# A nanobody against a helical face of a DUF309 protein

A tryptophan, the largest of the amino acids, marks the binding site on this DUF309 domain-containing protein from Cyanophyceae. The helix that carries it alternates between sizeable side chains and the occasional glycine, and neighbouring helices supply most of the remaining surface. Here a series of nanobody variants is ranked against that site. All structures and binding outcomes described come from computational prediction, and none has been measured.

Target sequence: MDTEIPEEFWQGIDQFNQSDFYACHDTLEAIWIEAPVLDKNFYQGILQIAVGLYHLGNHNWRGAVILMGEGLNRLSNYQPDYHGIDVEQLIDETSEFLGQVQQIGTDRVSQIVLIPTSSEGQIFLRPPIIQKVQSSA

Starting nanobody: QVQLQESGGGLVQAGGSLRLSCAASGYTFSNAYMAWYRQAPGKEREFVAAIYGLSITFYADSVKGRFTISRDNAKNTVYLQMNSLKPEDTAVYYCAAARGLHVDGNFYWGQGTQVTVSS

The predicted pose of the binder on its target:
Amino acid sequence: MDTEIPEEFWQGIDQFNQSDFYACHDTLEAIWIEAPVLDKNFYQGILQIAVGLYHLGNHNWRGAVILMGEGLNRLSNYQPDYHGIDVEQLIDETSEFLGQVQQIGTDRVSQIVLIPTSSEGQIFLRPPIIQKVQSSA
Amino acid sequence: QVQLQESGGGLVQAGGSLRLSCAASGYTFSNAYMAWYRQAPGKEREFVAAIYGLSITFYADSVKGRFTISRDNAKNTVYLQMNSLKPEDTAVYYCAAARGLHVDGNFYWGQGTQVTVSS
């Protein structure tokens, strides 16, 4: 069964891609509350990744690891793409990112930054970016 | 009330294999985060492997290709198959599990099981 995307969805995606993860969470949570059953895990998967990234930016390693991974798990059934989103690409980028977070470990979480910086002693990790699919023949 | 019970540790020669098990009780962790961490003497606890659901797995670079994490949801149990063991793998191995699906989770830790790899 095919479902429709609320207009606000793309605002949430733009917020995600601008690293405005708190706003992305609020936007997608509002959509998730009213979503059809088929779409609930799609919206929840994306918003969990956003909240995990928000927590990582605040050096909450446990929240980041739990929420990003749970989001990946929810999105796994929406591959390769869903509602115009390249879900496979999002899963791949988030998996690589989360693997790096886990390798760095909780003791060095305060060194992680999500925005490039010239400061010594920081570890820059580029957040995942959500991309639209292109129609193919 | 939630308990994680580890087993399978021991002494093994370099190049050998061990299989660790961690059975959870007091809560069902189906599709949730379960993981293995380890701590060698004088070092910090470090990530080894994690699994979300049945098939989303992560490995520390030092163990990729040698260790395999898996779970049996019917038994509420996570496993770590450790092959081609090296003296560097000597550590206390801890099972970890998280509760909750979309909120800050509580981490639960096992008591640890000693793995000693002799040359």

Residues are numbered sequentially along each chain, without an antibody numbering scheme. The tryptophan is target W61, and in the starting complex it meets the binder's framework residue Y37. Along the same helix, binder F107 in CDR3 lies against target W61, R62 and I66, binder A98 in CDR3 against I66, and binder Y33 in CDR1 against V65. CDR2 covers the far end of that helix and reaches across to the one bearing target L98 and Q102.

Each mutant carries one swap and is compared with the template, meaning the best design up to that point.

## CDR3 beside target R62 and I66

The first mutant carries G105V, at a CDR3 glycine that only grazes target I66. It is predicted to bind more tightly and becomes the template. The valine rests against target R62 and I66, while binder Y33 picks up I66 and binder F107 loses touch with target W61. A small branched side chain probably fills space that glycine leaves empty, and it suits both an isoleucine and the nonpolar stem of an arginine.

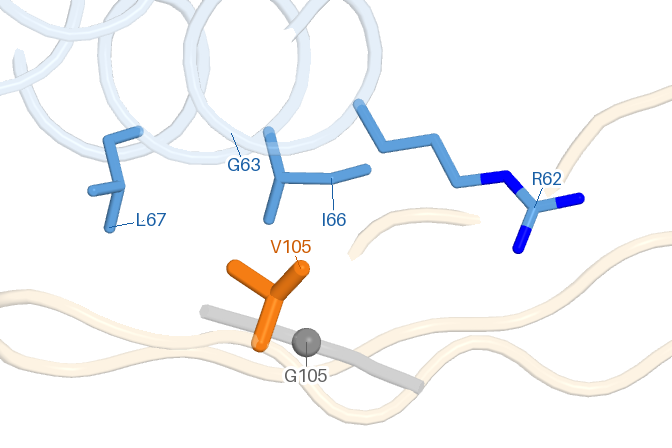
The G105V swap beside target R62, G63, I66 and L67, with the old side chain in gray, the new one in orange and target residues in blue. Throughout, dashed lines are the polar contacts of just the one model drawn; some don't hold up in repeat predictions, and the text doesn't count them.

Two residues along, F107L puts a leucine in place of the ring that lies on target R62 and I66. Predicted binding is reduced, so F107 stays. The leucine keeps R62 but lets go of I66, and new contacts from binder Y52 to target I66 and E70 do not make up the difference. Both side chains are hydrophobic, which suggests that the reach and flat shape of the ring matter here.

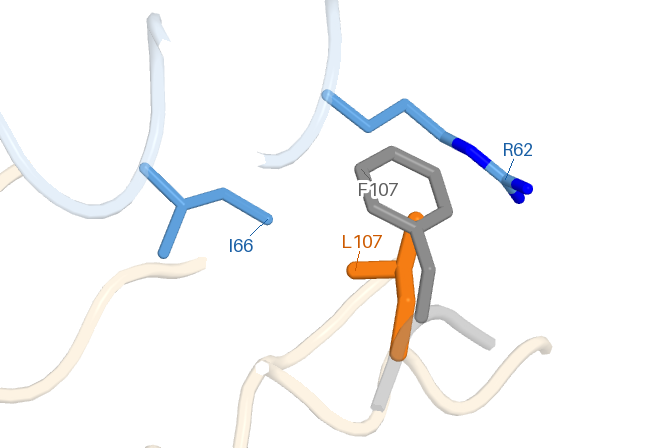
The F107L swap, with target R62 and I66.

## CDR1 over the middle of the helix

Y33W enlarges the CDR1 tyrosine, which sits against target I66 in the template. This mutant is predicted to bind much more weakly and is set aside. It cannot be placed on the target with confidence, so there are no new contacts to read. One possibility is that the fused rings of tryptophan are too wide for the space the tyrosine occupies.

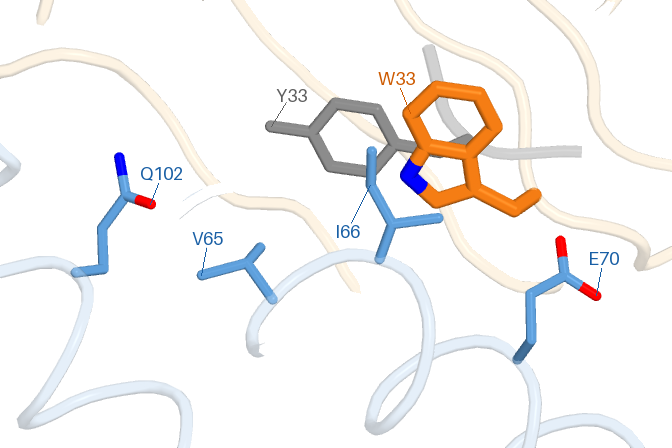
The Y33W swap, with target V65, I66, E70 and Q102.

Y33M exchanges the same tyrosine, with its contact to target I66, for a slim and flexible methionine. Predicted binding falls steeply, and the template keeps Y33. Yet the methionine touches both target V65 and I66, and binder V103 gains a contact with target V51. These contacts do not explain the loss, a reminder that touching more residues need not mean a better fit.

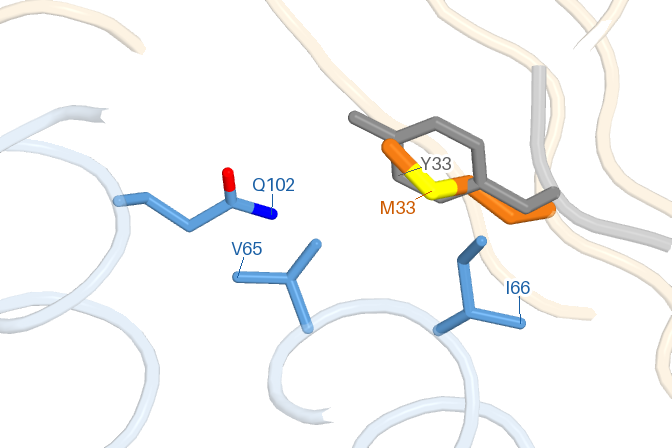
The Y33M swap, with target V65, I66 and Q102.

## CDR3 near target L67

H102G removes a CDR3 side chain that makes only glancing contact with target E29 and L67. Predicted binding is improved, and the template now carries G105V+H102G. The glycine itself does no more than brush L67, but its neighbour, binder V103, settles against target H25 and V51. The benefit therefore seems indirect. Losing the histidine's bulk, or gaining glycine's backbone freedom, may let the loop bring the valine onto the target.

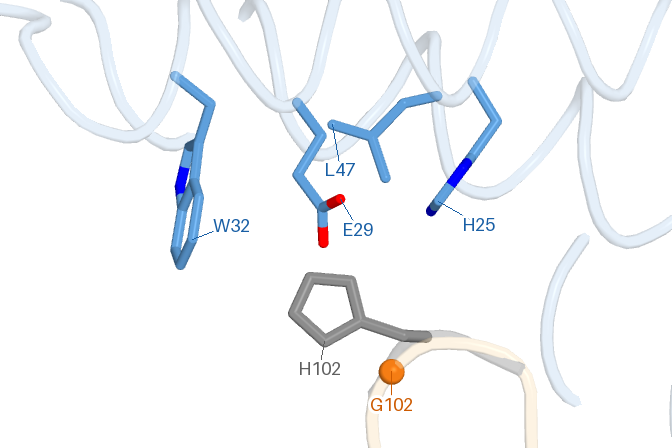
The H102G swap, with target H25, E29, W32 and L47.

## CDR2 around target G69 and N73

Y52D replaces a CDR2 tyrosine that hydrogen-bonds to the backbone of target V65 and lies across target G69 and L98. The mutant is predicted to bind far more weakly, and the template is retained. No reliable bound arrangement emerges. A glycine in a helix leaves a shallow hollow that a ring can cover, and aspartate is probably too short to cover it or to reach the V65 backbone. It would also bring a charge to a largely nonpolar patch.

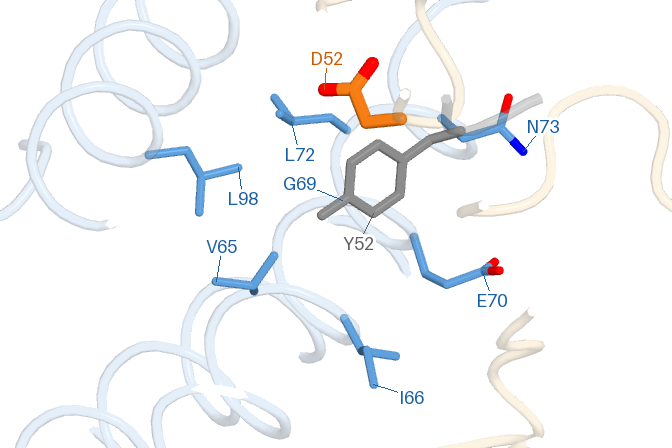
The Y52D swap, with target residues including V65, G69 and L98.

Next door, G53S adds a small polar side chain to a glycine that just skims target N73. Binding is predicted to weaken, so the glycine remains. The serine has the same marginal contact with N73, which leaves the result without a clear structural cause. The loop may favor a backbone shape that glycine adopts more easily than other residues.

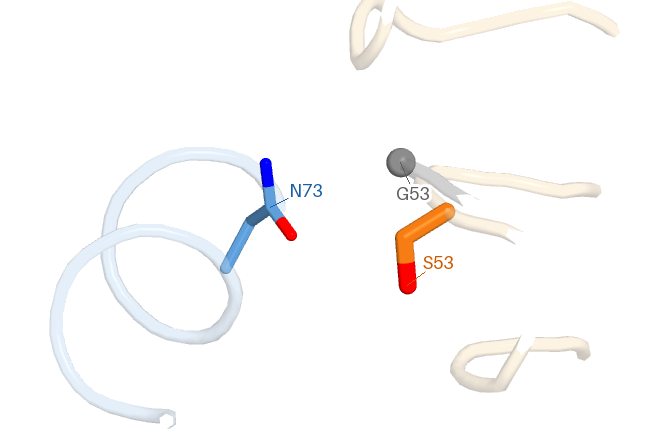
The G53S swap, with target N73.

## CDR3 along target R62 to L67

V105F puts an aromatic ring where the template's valine now nestles among target R62, G63, I66 and L67. The result is weaker predicted binding, and V105 is kept. The phenylalanine holds on to R62, G63 and I66 and reaches target N60, but gives up L67. Elsewhere, binder D61 gains a hydrogen bond to target Q103, while the backbone of binder G100 loses one to target E70. The larger side chain plausibly shifts CDR3 out of the position that valine allows.

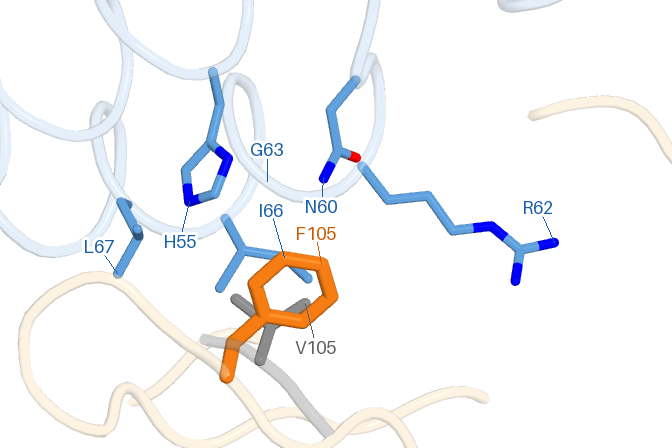
The V105F swap, with target H55, N60, R62, G63, I66 and L67.

D104L turns an acidic CDR3 residue, in only faint contact with target L67, into a hydrophobic one. Predicted binding is essentially unchanged, and the swap is not carried forward. The leucine is no more engaged with L67 than the aspartate is. Hydrophobic side chains generally help when binding buries them, and this position appears to offer little chance of that.

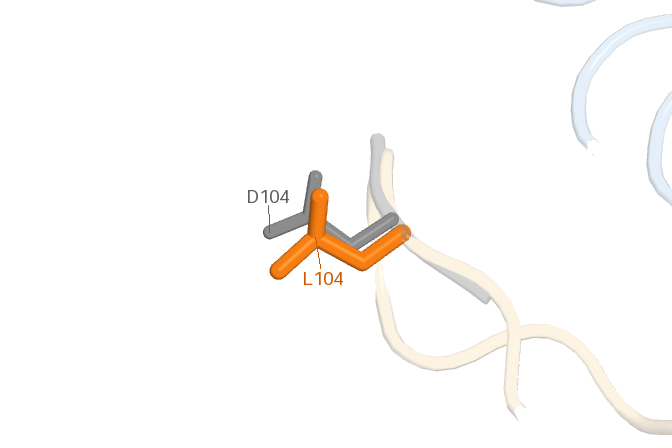
The D104L swap, with no target residue near enough to be drawn.

F107Y adds a hydroxyl to the ring that covers target R62 and I66. This mutant is predicted to bind more weakly, leaving phenylalanine in place. The tyrosine still meets both residues, but binder V105 loses its contact with target R62, and binder D61 no longer rests against target Q103. Making room for the hydroxyl may nudge the binder enough to loosen its fit elsewhere.

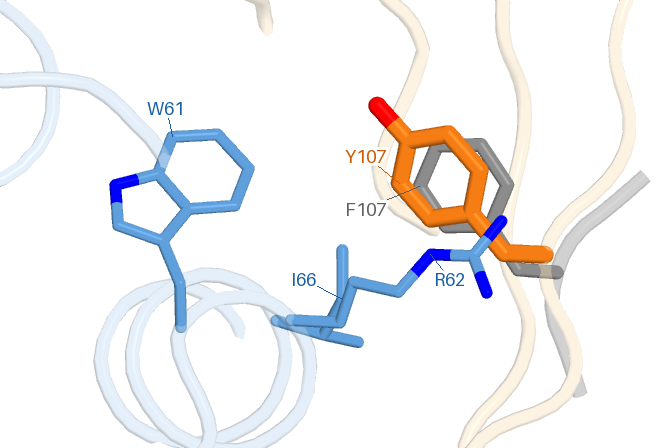
The F107Y swap, with target W61, R62 and I66.

## Aromatic side chains across the CDRs

Y52Q offers a neutral, polar side chain in place of the tyrosine that spans target G69 and L98 and bonds to the V65 backbone. Predicted binding is sharply reduced, and Y52 stays. The modelled complex is too uncertain to interpret. Because glutamine is uncharged, charge alone is unlikely to account for the earlier aspartate result. Both swaps remove a rigid ring that presents a hydrogen-bonding group at its tip, which is the likelier shared cause.

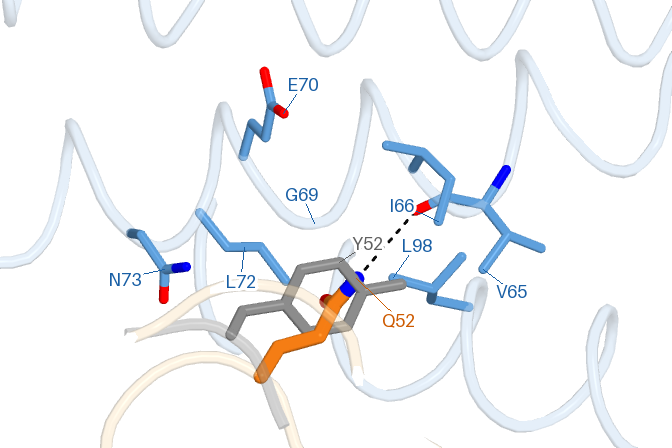
The Y52Q swap, with target residues including V65, G69 and L98.

Back in CDR3, F107P trades the phenylalanine on target R62 and I66 for proline. The prediction is for much weaker binding, so the template stands. No trustworthy placement of the binder results. Proline takes away the aromatic surface and also restricts the backbone, which may disturb the rest of the loop. Together with the leucine and tyrosine mutants, this points to a preference for a plain phenyl ring.

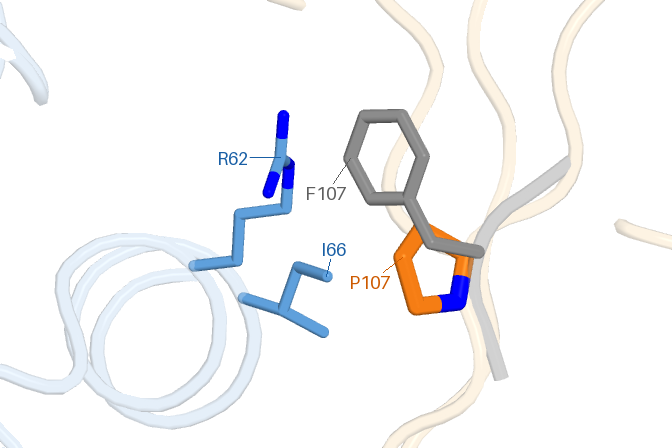
The F107P swap, with target R62 and I66.

Y33F removes only the hydroxyl from the CDR1 tyrosine, which touches target V65 and I66 in the current template. Predicted binding drops a long way, and the tyrosine is retained. The mutant has no dependable bound structure. Although no hydrogen bond from Y33 to the target is seen, tryptophan, methionine and phenylalanine all lack its hydroxyl and all fare poorly. The group may have a role that the contacts do not reveal, perhaps in supporting the binder's own loops.

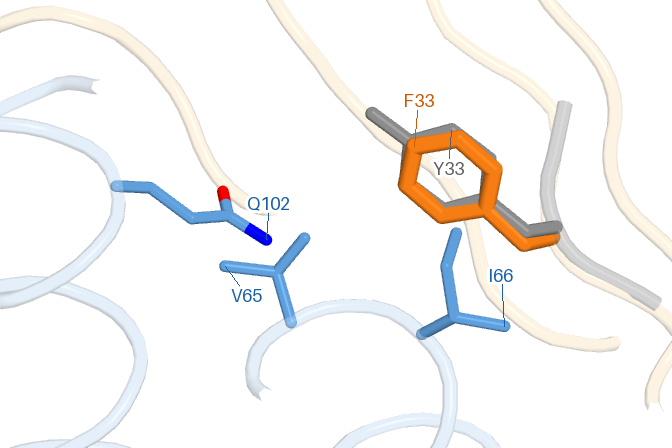
The Y33F swap, with target V65, I66 and Q102.

F58Y makes the opposite chemical change in CDR2, on a ring that sits against target S95, L98, G99 and Q102. The mutant is predicted to bind far more weakly and is not kept. Its position on the target is uncertain, so any explanation rests on the template. There the ring lies over a helical glycine, G99, and an added hydroxyl might either clash or be buried without a partner.

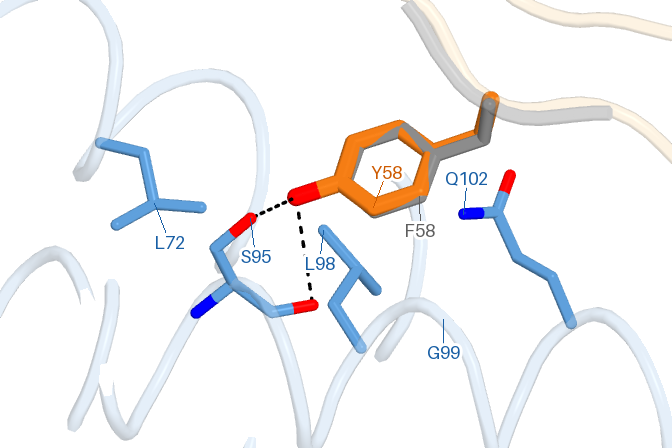
The F58Y swap, with target L72, S95, L98, G99 and Q102.

## The base of CDR3

A98G deletes the methyl group with which binder A98 contacts target I66. Predicted binding is greatly improved, and the swap joins the template. The glycine makes only slight contact with target I66 and E70, so direct packing does not account for the gain. Removing the methyl may relieve crowding around I66, or a more flexible base may let CDR3 sit better along the helix.

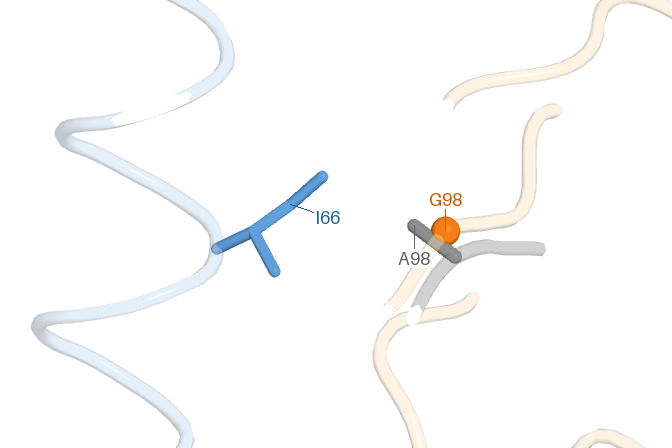
The A98G swap, with target I66.

## The interface as a whole

The highest-ranked design is A98G+H102G+G105V, which is predicted to bind far more tightly than the starting nanobody. All of its swaps lie in CDR3, and its interface is modelled with confidence.

Final nanobody: QVQLQESGGGLVQAGGSLRLSCAASGYTFSNAYMAWYRQAPGKEREFVAAIYGLSITFYADSVKGRFTISRDNAKNTVYLQMNSLKPEDTAVYYCAAGRGLGVDVNFYWGQGTQVTVSS

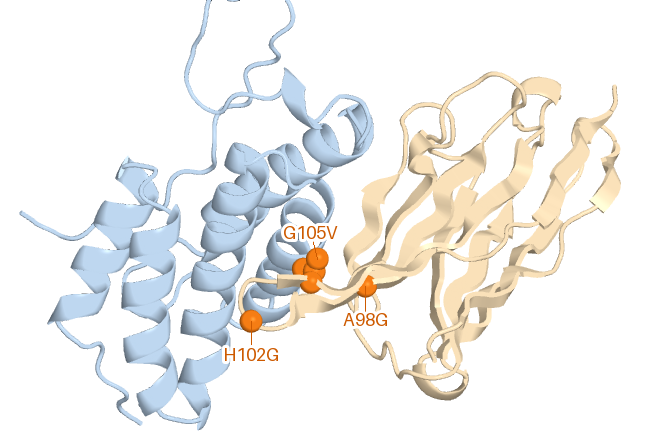
The whole final complex, with the target in pale blue, the binder in pale orange and the side chains that differ from the start as orange spheres.

The predictions favor a binder that lays particular aromatic rings across the target's helices. Binder Y33 sits on target I66, and binder Y52 covers target V65, G69 and L98 while hydrogen-bonding to the V65 backbone. Both positions prefer tyrosine to every alternative tried. Phenylalanine is favored at binder position 58, against target S95, L98, G99 and Q102, and at position 107, against target R62 and I66.

Further contacts surround these, though no mutant tests them. Binder Y37, E44 and F47 meet target W61, D107 and Q102 respectively, binder I56 lies on target L72 and N73, and binder D61 makes a backbone hydrogen bond to target Q103.

In CDR3, the predictions favor glycine at positions 98 and 102 and a compact hydrophobic side chain at 105, where valine fits among target R62, G63, I66 and L67. In that loop, binder G100 makes a backbone hydrogen bond to target E70, and binder V103 makes one to target H55 while resting against Y22, H25 and V51. The changes to avoid are a bulky ring at binder position 105, serine in place of binder G53, and alterations to the rings at 33, 52, 58 and 107, where even gaining or losing a hydroxyl can reduce predicted binding.